# A nanobody against an EfeO-type cupredoxin-like protein

The binder covers a patch of loops and adjoining strands on an EfeO-type cupredoxin-like domain-containing protein from Micrococcaceae. On this surface, an aspartate and several serines lie beside nonpolar and aromatic side chains.

Target sequence: MKAIQARAALPLTAALLLVGCASGGGSPGASTAQGTATASATATETTTATTAGAAITIKDFDYGAPLTVAPGAVVTVTNKDTAGHTVTVDDGSAFDVNVRGNGGTATFTAPSLPGTYPYHCTYHPNMHGTLTVK

Starting nanobody: QVQLVEYGGGSVQAGGYLRLSCVASGSTSSIIITGWYRQAPGKERELVASITSGGSTNYADSVKGRFTISRDNAKNTVYLQMNSLKPEDTAVYYCAADSRLLPGKLYWGQGTQVTVSS

In silico complex, binder last:
Amino acid sequence: MKAIQARAALPLTAALLLVGCASGGGSPGASTAQGTATASATATETTTATTAGAAITIKDFDYGAPLTVAPGAVVTVTNKDTAGHTVTVDDGSAFDVNVRGNGGTATFTAPSLPGTYPYHCTYHPNMHGTLTVK
Amino acid sequence: QVQLVEYGGGSVQAGGYLRLSCVASGSTSSIIITGWYRQAPGKERELVASITSGGSTNYADSVKGRFTISRDNAKNTVYLQMNSLKPEDTAVYYCAADSRLLPGKLYWGQGTQVTVSS
Repeated sequence: MKAIQARAALPLTAALLLVGCASGGGSPGASTAQGTATASATATETTTATTAGAAITIKDFDYGAPLTVAPGAVVTVTNKDTAGHTVTVDDGSAFDVNVRGNGGTATFTAPSLPGTYPYHCTYHPNMHGTLTVK
Repeated sequence: QVQLVEYGGGSVQAGGYLRLSCVASGSTSSIIITGWYRQAPGKERELVASITSGGSTNYADSVKGRFTISRDNAKNTVYLQMNSLKPEDTAVYYCAADSRLLPGKLYWGQGTQVTVSS
């Protein structure tokens, strides 16, 4: 059982995310397609605080709209409910993050292969979402 | 780390079939998704099919209904059954693995040639 991953990891992910957000505030943080940075340095890096569709906001036991991201994108999850939630892939083990309630945040790396990856909350199995990697 | 080796390439006539195997070794429990890519001469490498560690599959539109990806966990092997082959399927086929050990990147095999003659 990976008890430390869900419950103890909050400080690391939150701290990194908050710092990342602050540095991105003036300019390109999660901007134009990082693919420029991995294979090519991006002059056109998207100056997104969040690449379109690289964020999941949980509210009222709902993950919101289906999300589409690039392979390997970092997805930021924000939980606005008082209850804790997870973003857990339905099949396999590609991602599984626990997000504390009351504005907690966590991140995960999207799969590196394109495809459709349904997910759920392990605490509330009727909560469903879909992550598309293309 | 993770190593991938492809087997099963070769030459066949149009309408024929081949089955490719991708054998994984090393830290195989770290693999979360395995996929097959192909690269025809002068073209970019493209995803053909993928399978998650839980068995869910995805296919490119160009191969749906003709190709089937499957896995045998006991052998650490992922298969690509290629039926109704067309000359357009001629390419080097590469196995790729998405592993927790290398987030955002893929492990690659060396590739195996598939040639489909008219």

All structures and binding effects here come from computing and assessing models, not from measurement. Residues are numbered sequentially along each chain, without an antibody numbering scheme. Each trial edits the template, the best binder so far, and is compared with it.

## CDR3 and its surroundings

Is the L102R variant expected to keep, gain or lose binding? Prediction: likely to keep it, and the template stays unchanged. Neither leucine nor arginine at this CDR3 position touches the target steadily, which may explain the tolerance. Binder Pro103 gains contact with target Thr109, without evident benefit.

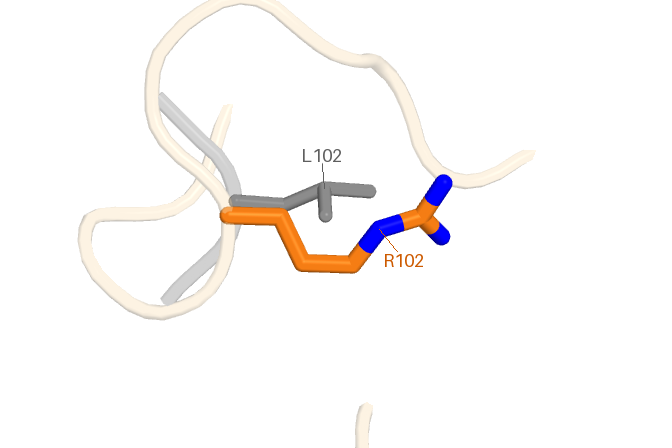
L102R, with the old side chain gray and the new one orange; target residues, blue in close-ups, are too distant to draw here. Only one of the repeated predictions is pictured each time, with dashes for its possible hydrogen bonds; only those that persist from model to model count as bonds in the text.

How does G104I affect complex formation? Prediction: it is strongly disfavoured. The backbone of binder Gly104 hydrogen-bonds to target Ser112, whereas the variant cannot be placed reliably. A branched side chain may crowd the target or restrict a bend that glycine allows.

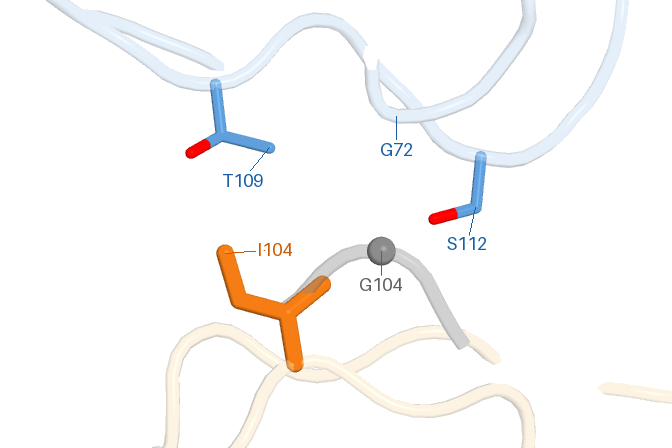
G104I beside target Gly72, Thr109 and Ser112.

Could D98N boost binding? Prediction: no, it likely reduces binding greatly. Asp98 in CDR3 hydrogen-bonds to the backbone and side chain of target Ser112 and rests against Ser112 and Leu113. With asparagine, no dependable arrangement emerges. Since the shapes are similar, the carboxylate's charge or its ability to accept hydrogen bonds probably matters.

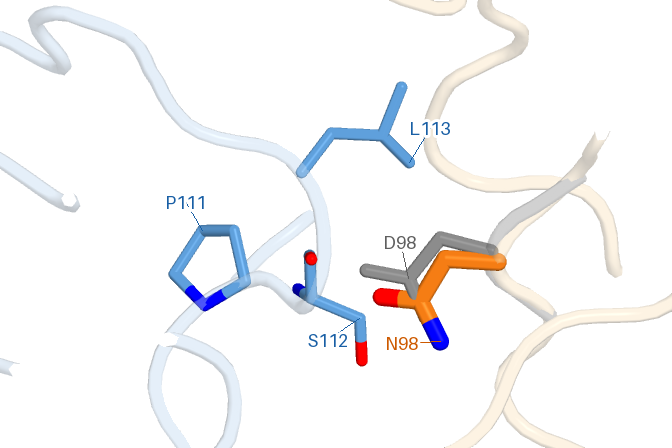
D98N beside target Pro111, Ser112 and Leu113.

What does I33T/G104E do to affinity? Prediction: reduces it sharply. Ile33 in CDR1 normally nestles against target Pro111, Leu113 and Tyr117, while binder Gly104 bonds to Ser112. The variant's contacts are uncertain. Polar threonine in a greasy patch, the loss of glycine, or both could be responsible.

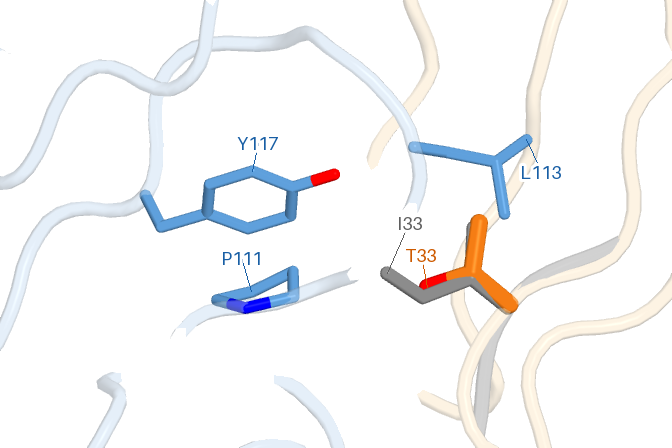
I33T beside target Pro111, Leu113 and Tyr117.

## CDR2 and CDR3 at target Asp91 and Ser112

Should we expect T52L/K105G to keep, gain or lose binding? Prediction: likely to gain it, and both edits enter the template. In CDR2, Thr52 hydrogen-bonds to target Asp91; Leu52 instead lies against Asp91 and Tyr117. In CDR3, Lys105 only grazes target Ser112, whereas Gly105 bonds to it through the backbone.

Binder Tyr37 also gains contact with target Leu113, and binder Gly54 adds a backbone hydrogen bond to Asp91. Broader packing and a more pliable CDR3 may both help, but their effects cannot be separated.

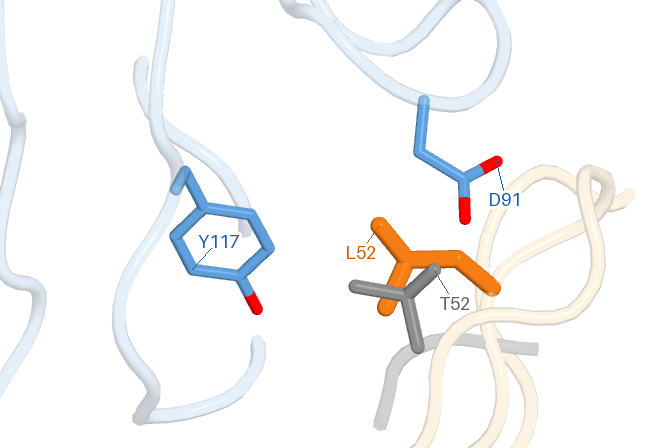
T52L beside target Asp91 and Tyr117.

What is the outcome of S56G for complex formation? Prediction: it is disfavoured. Gly56 in CDR2 keeps the backbone hydrogen bond to target Asp91 but loses serine's side-chain bond and packing. The hydroxyl appears to be a useful partner for that carboxylate.

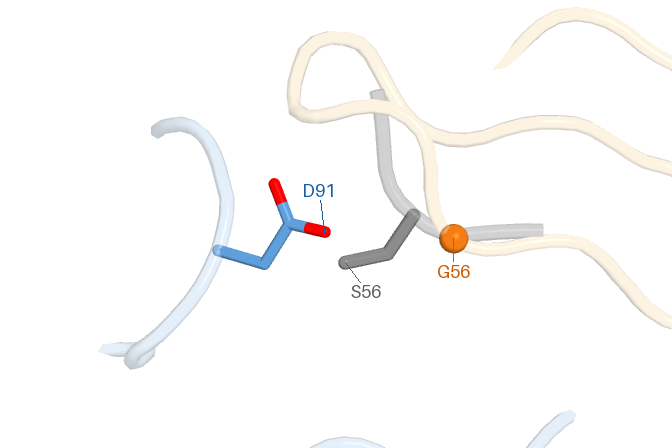
S56G beside target Asp91.

Could S53R/G105Q strengthen binding? Prediction: no, it likely weakens it greatly. Ser53 in CDR2 brushes target Asp91, Gly92 and Ser93, and binder Gly105 bonds to Ser112. The variant has no trustworthy placement. Both edits add bulk near the target, so either could interfere.

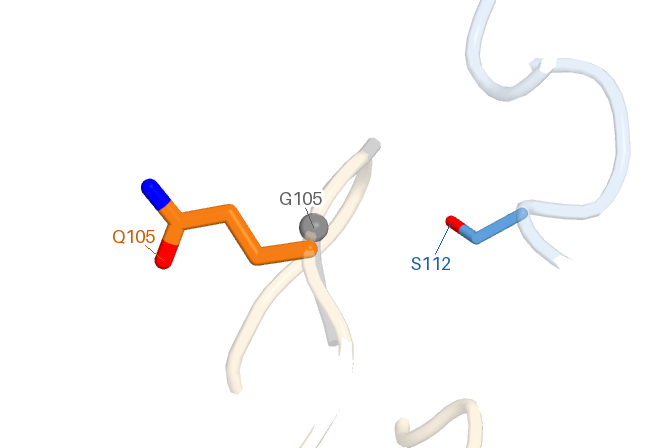
G105Q beside target Ser112.

What happens to affinity with G104A/G105E? Prediction: it falls steeply. In this template, Gly104 only skims target Gly72, Thr109 and Ser112, while Gly105 supplies the backbone bond to Ser112. The new contacts are unresolved. Replacing both glycines may stiffen CDR3, and the added charge could also contribute.

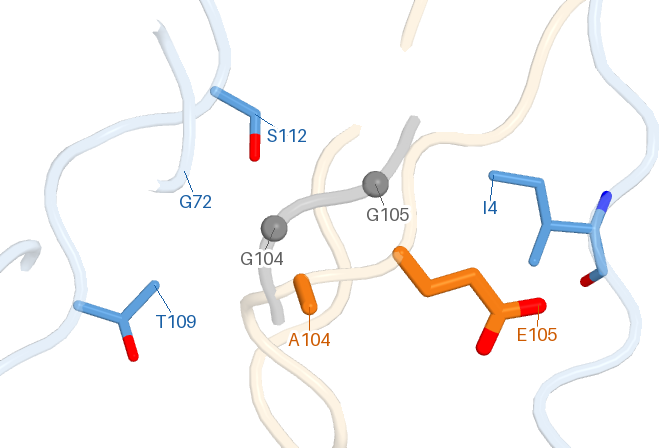
G104A/G105E beside target Ile4, Gly72, Thr109 and Ser112.

Does S53I keep, gain or lose binding? Prediction: likely to lose it. Binder Ser53 makes only light contact with the target's Asp91 loop, yet isoleucine leaves the docking uncertain. Those faint contacts explain little, though there may be room for only a small residue.

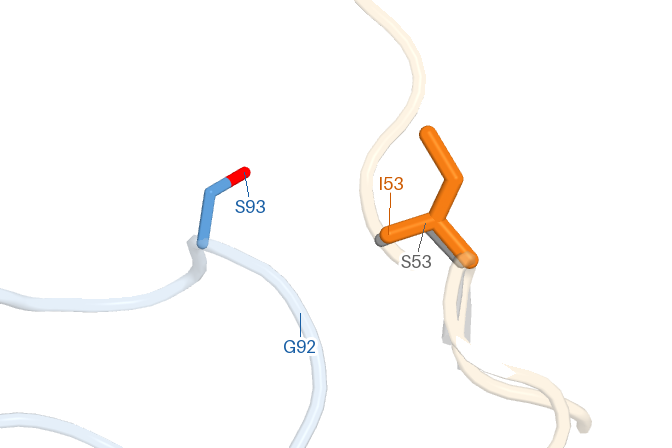
S53I beside target Gly92 and Ser93.

How does complex formation respond to L52P/L106Q? Prediction: it is heavily disfavoured. Binder Leu52 sits against target Asp91 and Tyr117, and Leu106 in CDR3 covers Ser112 and Leu113. No clear bound arrangement is found for the variant. Proline could distort CDR2 and glutamine could weaken nonpolar packing, but neither is tested alone.

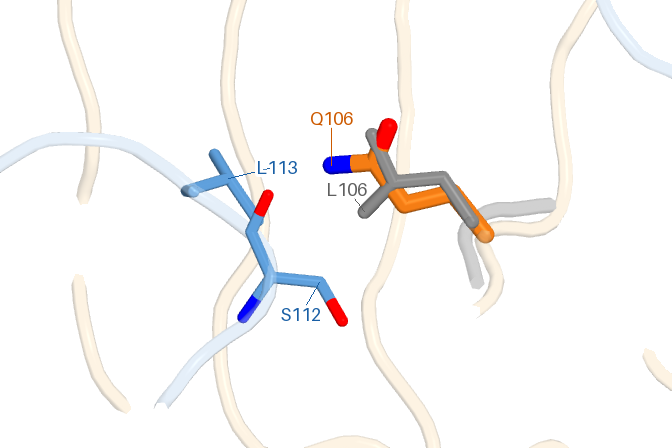
L106Q beside target Ser112 and Leu113.

Might S50L/L52H boost binding? Prediction: no, binding likely drops a long way. Ser50 in CDR2 just reaches target Leu113, and the variant's position is unclear. Leucine may overfill that space, or the more polar histidine may be a poor substitute for binder Leu52 against target Tyr117.

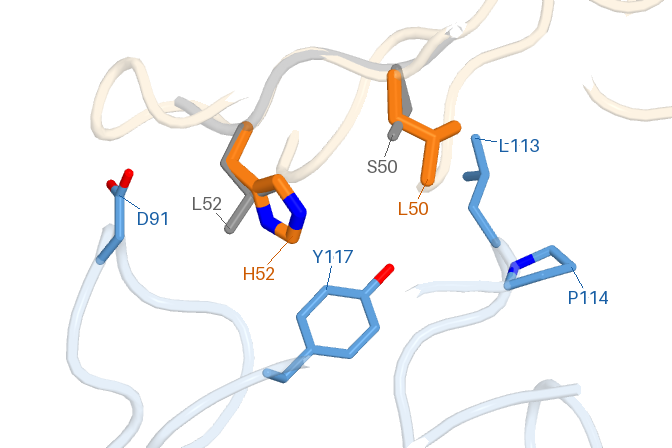
S50L/L52H beside target Asp91, Leu113, Pro114 and Tyr117.

## CDR1 and the neighbouring loops

What does I32V do to affinity? Prediction: raises it, and Val32 joins the template. Both side chains at this CDR1 position touch target Ala94, while binder Asp98 loses its hydrogen bond to the Ser112 side chain. These contacts do not explain the gain; the shorter residue may simply fit more easily.

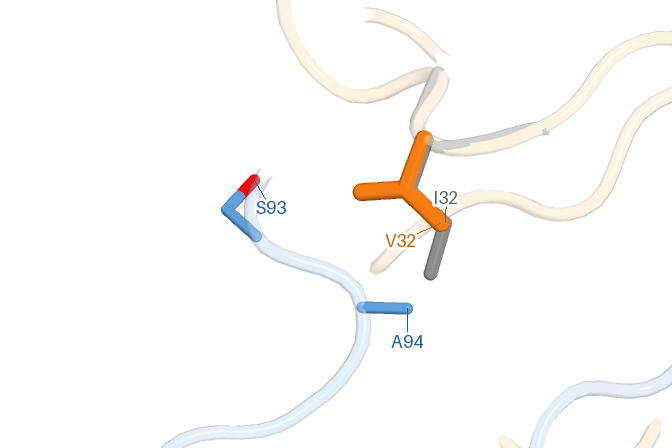
I32V beside target Ser93 and Ala94.

Is I33V expected to keep, gain or lose binding? Prediction: likely to lose it. Binder Val33 still meets target Leu113 and Tyr117 but no longer reaches Pro111, and the nanobody shifts. Isoleucine's extra carbon seems to help fill this hydrophobic patch.

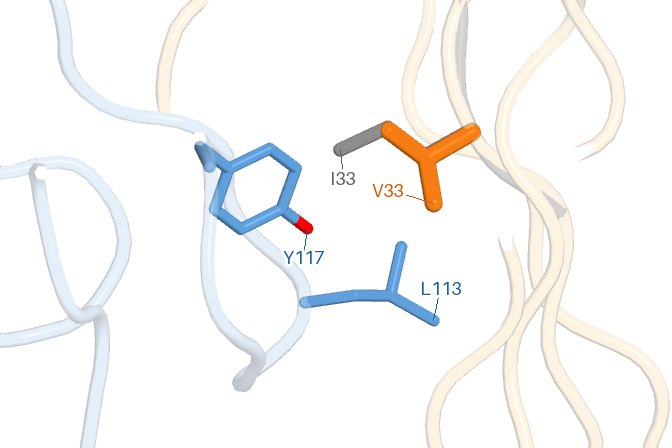
I33V beside target Leu113 and Tyr117.

What does G104F/Y107I mean for complex formation? Prediction: it is strongly disfavoured. Binder Gly104 lightly touches target Gly72, Thr109 and Ser112, Tyr107 in CDR3 has no lasting contact, and the variant cannot be positioned with confidence. Trouble from a bulky Phe104 would agree with G104I, although losing Tyr107 could also disturb the loop.

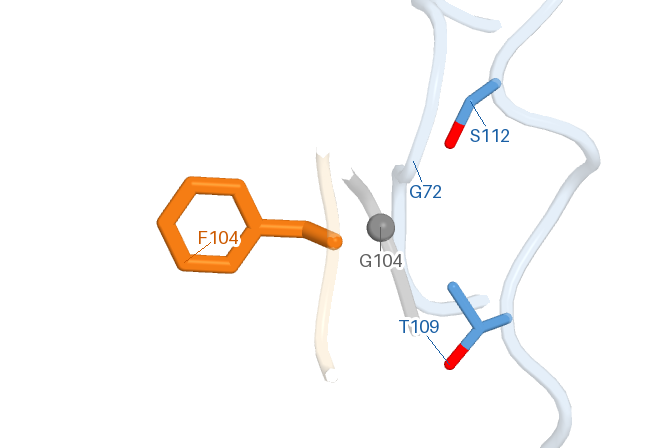
G104F beside target Gly72, Thr109 and Ser112.

Could S53G/L102R boost binding? Prediction: yes, it likely does, and both edits are carried forward. Binder Gly53 still grazes target Asp91 and Gly92 but no longer Ser93, while position 102 remains without steady contact. The nanobody shifts, and its Ile33 gains contact with target Ala94. Because L102R alone made little difference on an earlier template, S53G is the likelier cause, perhaps by letting CDR2 settle differently.

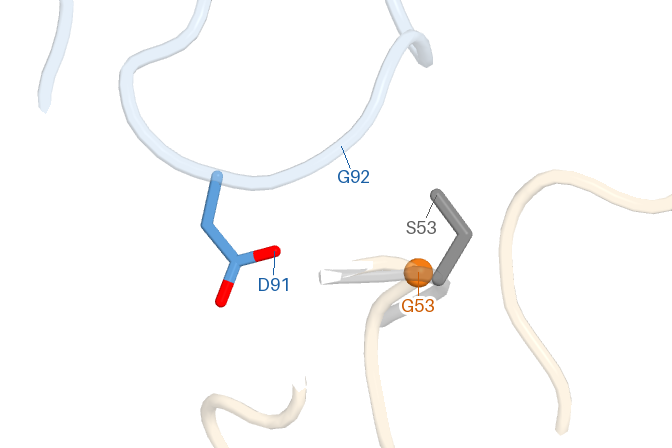
S53G beside target Asp91 and Gly92.

How does I33A/G105Q change affinity? Prediction: reduces it greatly. Binder Ala33 retains target Leu113 but loses Ala94, Pro111 and Tyr117, while Gln105 keeps the backbone bond to Ser112. As the nanobody moves, its Leu52 and Ser56 lose packing against Asp91, although its Asp98 gains contact with Leu113 and its Gly104 a backbone bond to Ser112. Lost packing at position 33 fits the I33V result, but G105Q may share the blame.

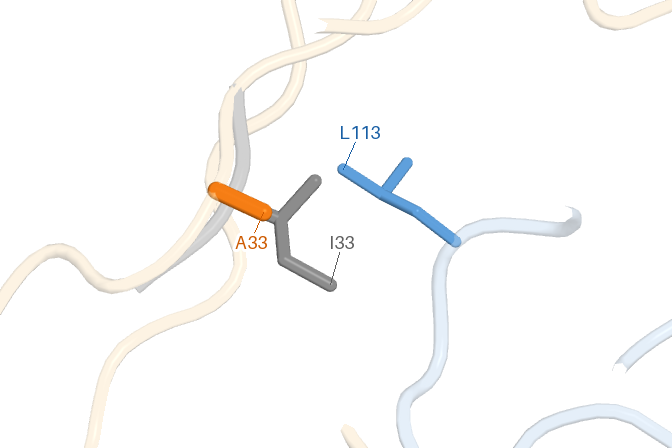
I33A beside target Leu113.

## The whole interface

The best design carries I32V/T52L/S53G/L102R/K105G. It is predicted to bind far better than the starting nanobody, and its interface is modelled with confidence.

Final sequence: QVQLVEYGGGSVQAGGYLRLSCVASGSTSSIVITGWYRQAPGKERELVASILGGGSTNYADSVKGRFTISRDNAKNTVYLQMNSLKPEDTAVYYCAADSRLRPGGLYWGQGTQVTVSS

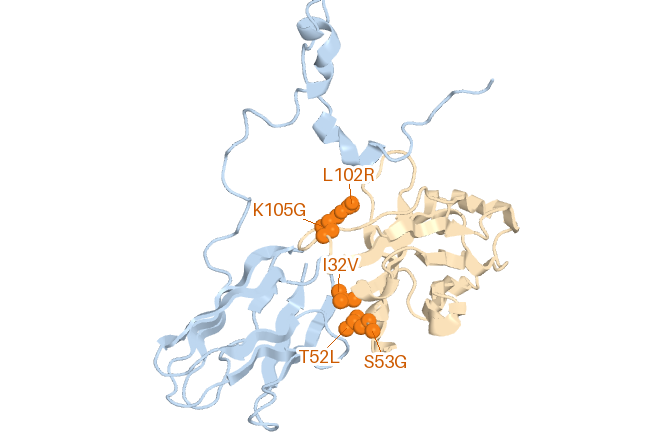
The final complex, with the target pale blue, the binder pale orange and side chains that differ from the start as orange spheres.

The predictions favour a nonpolar centre, with binder Ile33 spanning target Ala94, Pro111, Leu113 and Tyr117. Binder Val32, Leu52 and Leu106 add packing around it, as do the untested framework residues Tyr37 and Leu47.

They also favour specific polar partners. Target Asp91 takes hydrogen bonds from the binder's Ser56 hydroxyl and the backbone of residues 54 to 56. Target Ser112 pairs with the binder's Asp98 carboxylate and Gly105 backbone, and target Ser93 with the untested Arg100.

Glycine is the preferred choice among those tried at binder positions 53, 104 and 105, though the evidence for 105 comes only from paired edits. The predictions argue against adding bulk at 53 or 104, shortening Ile33, removing the Ser56 hydroxyl or neutralising Asp98.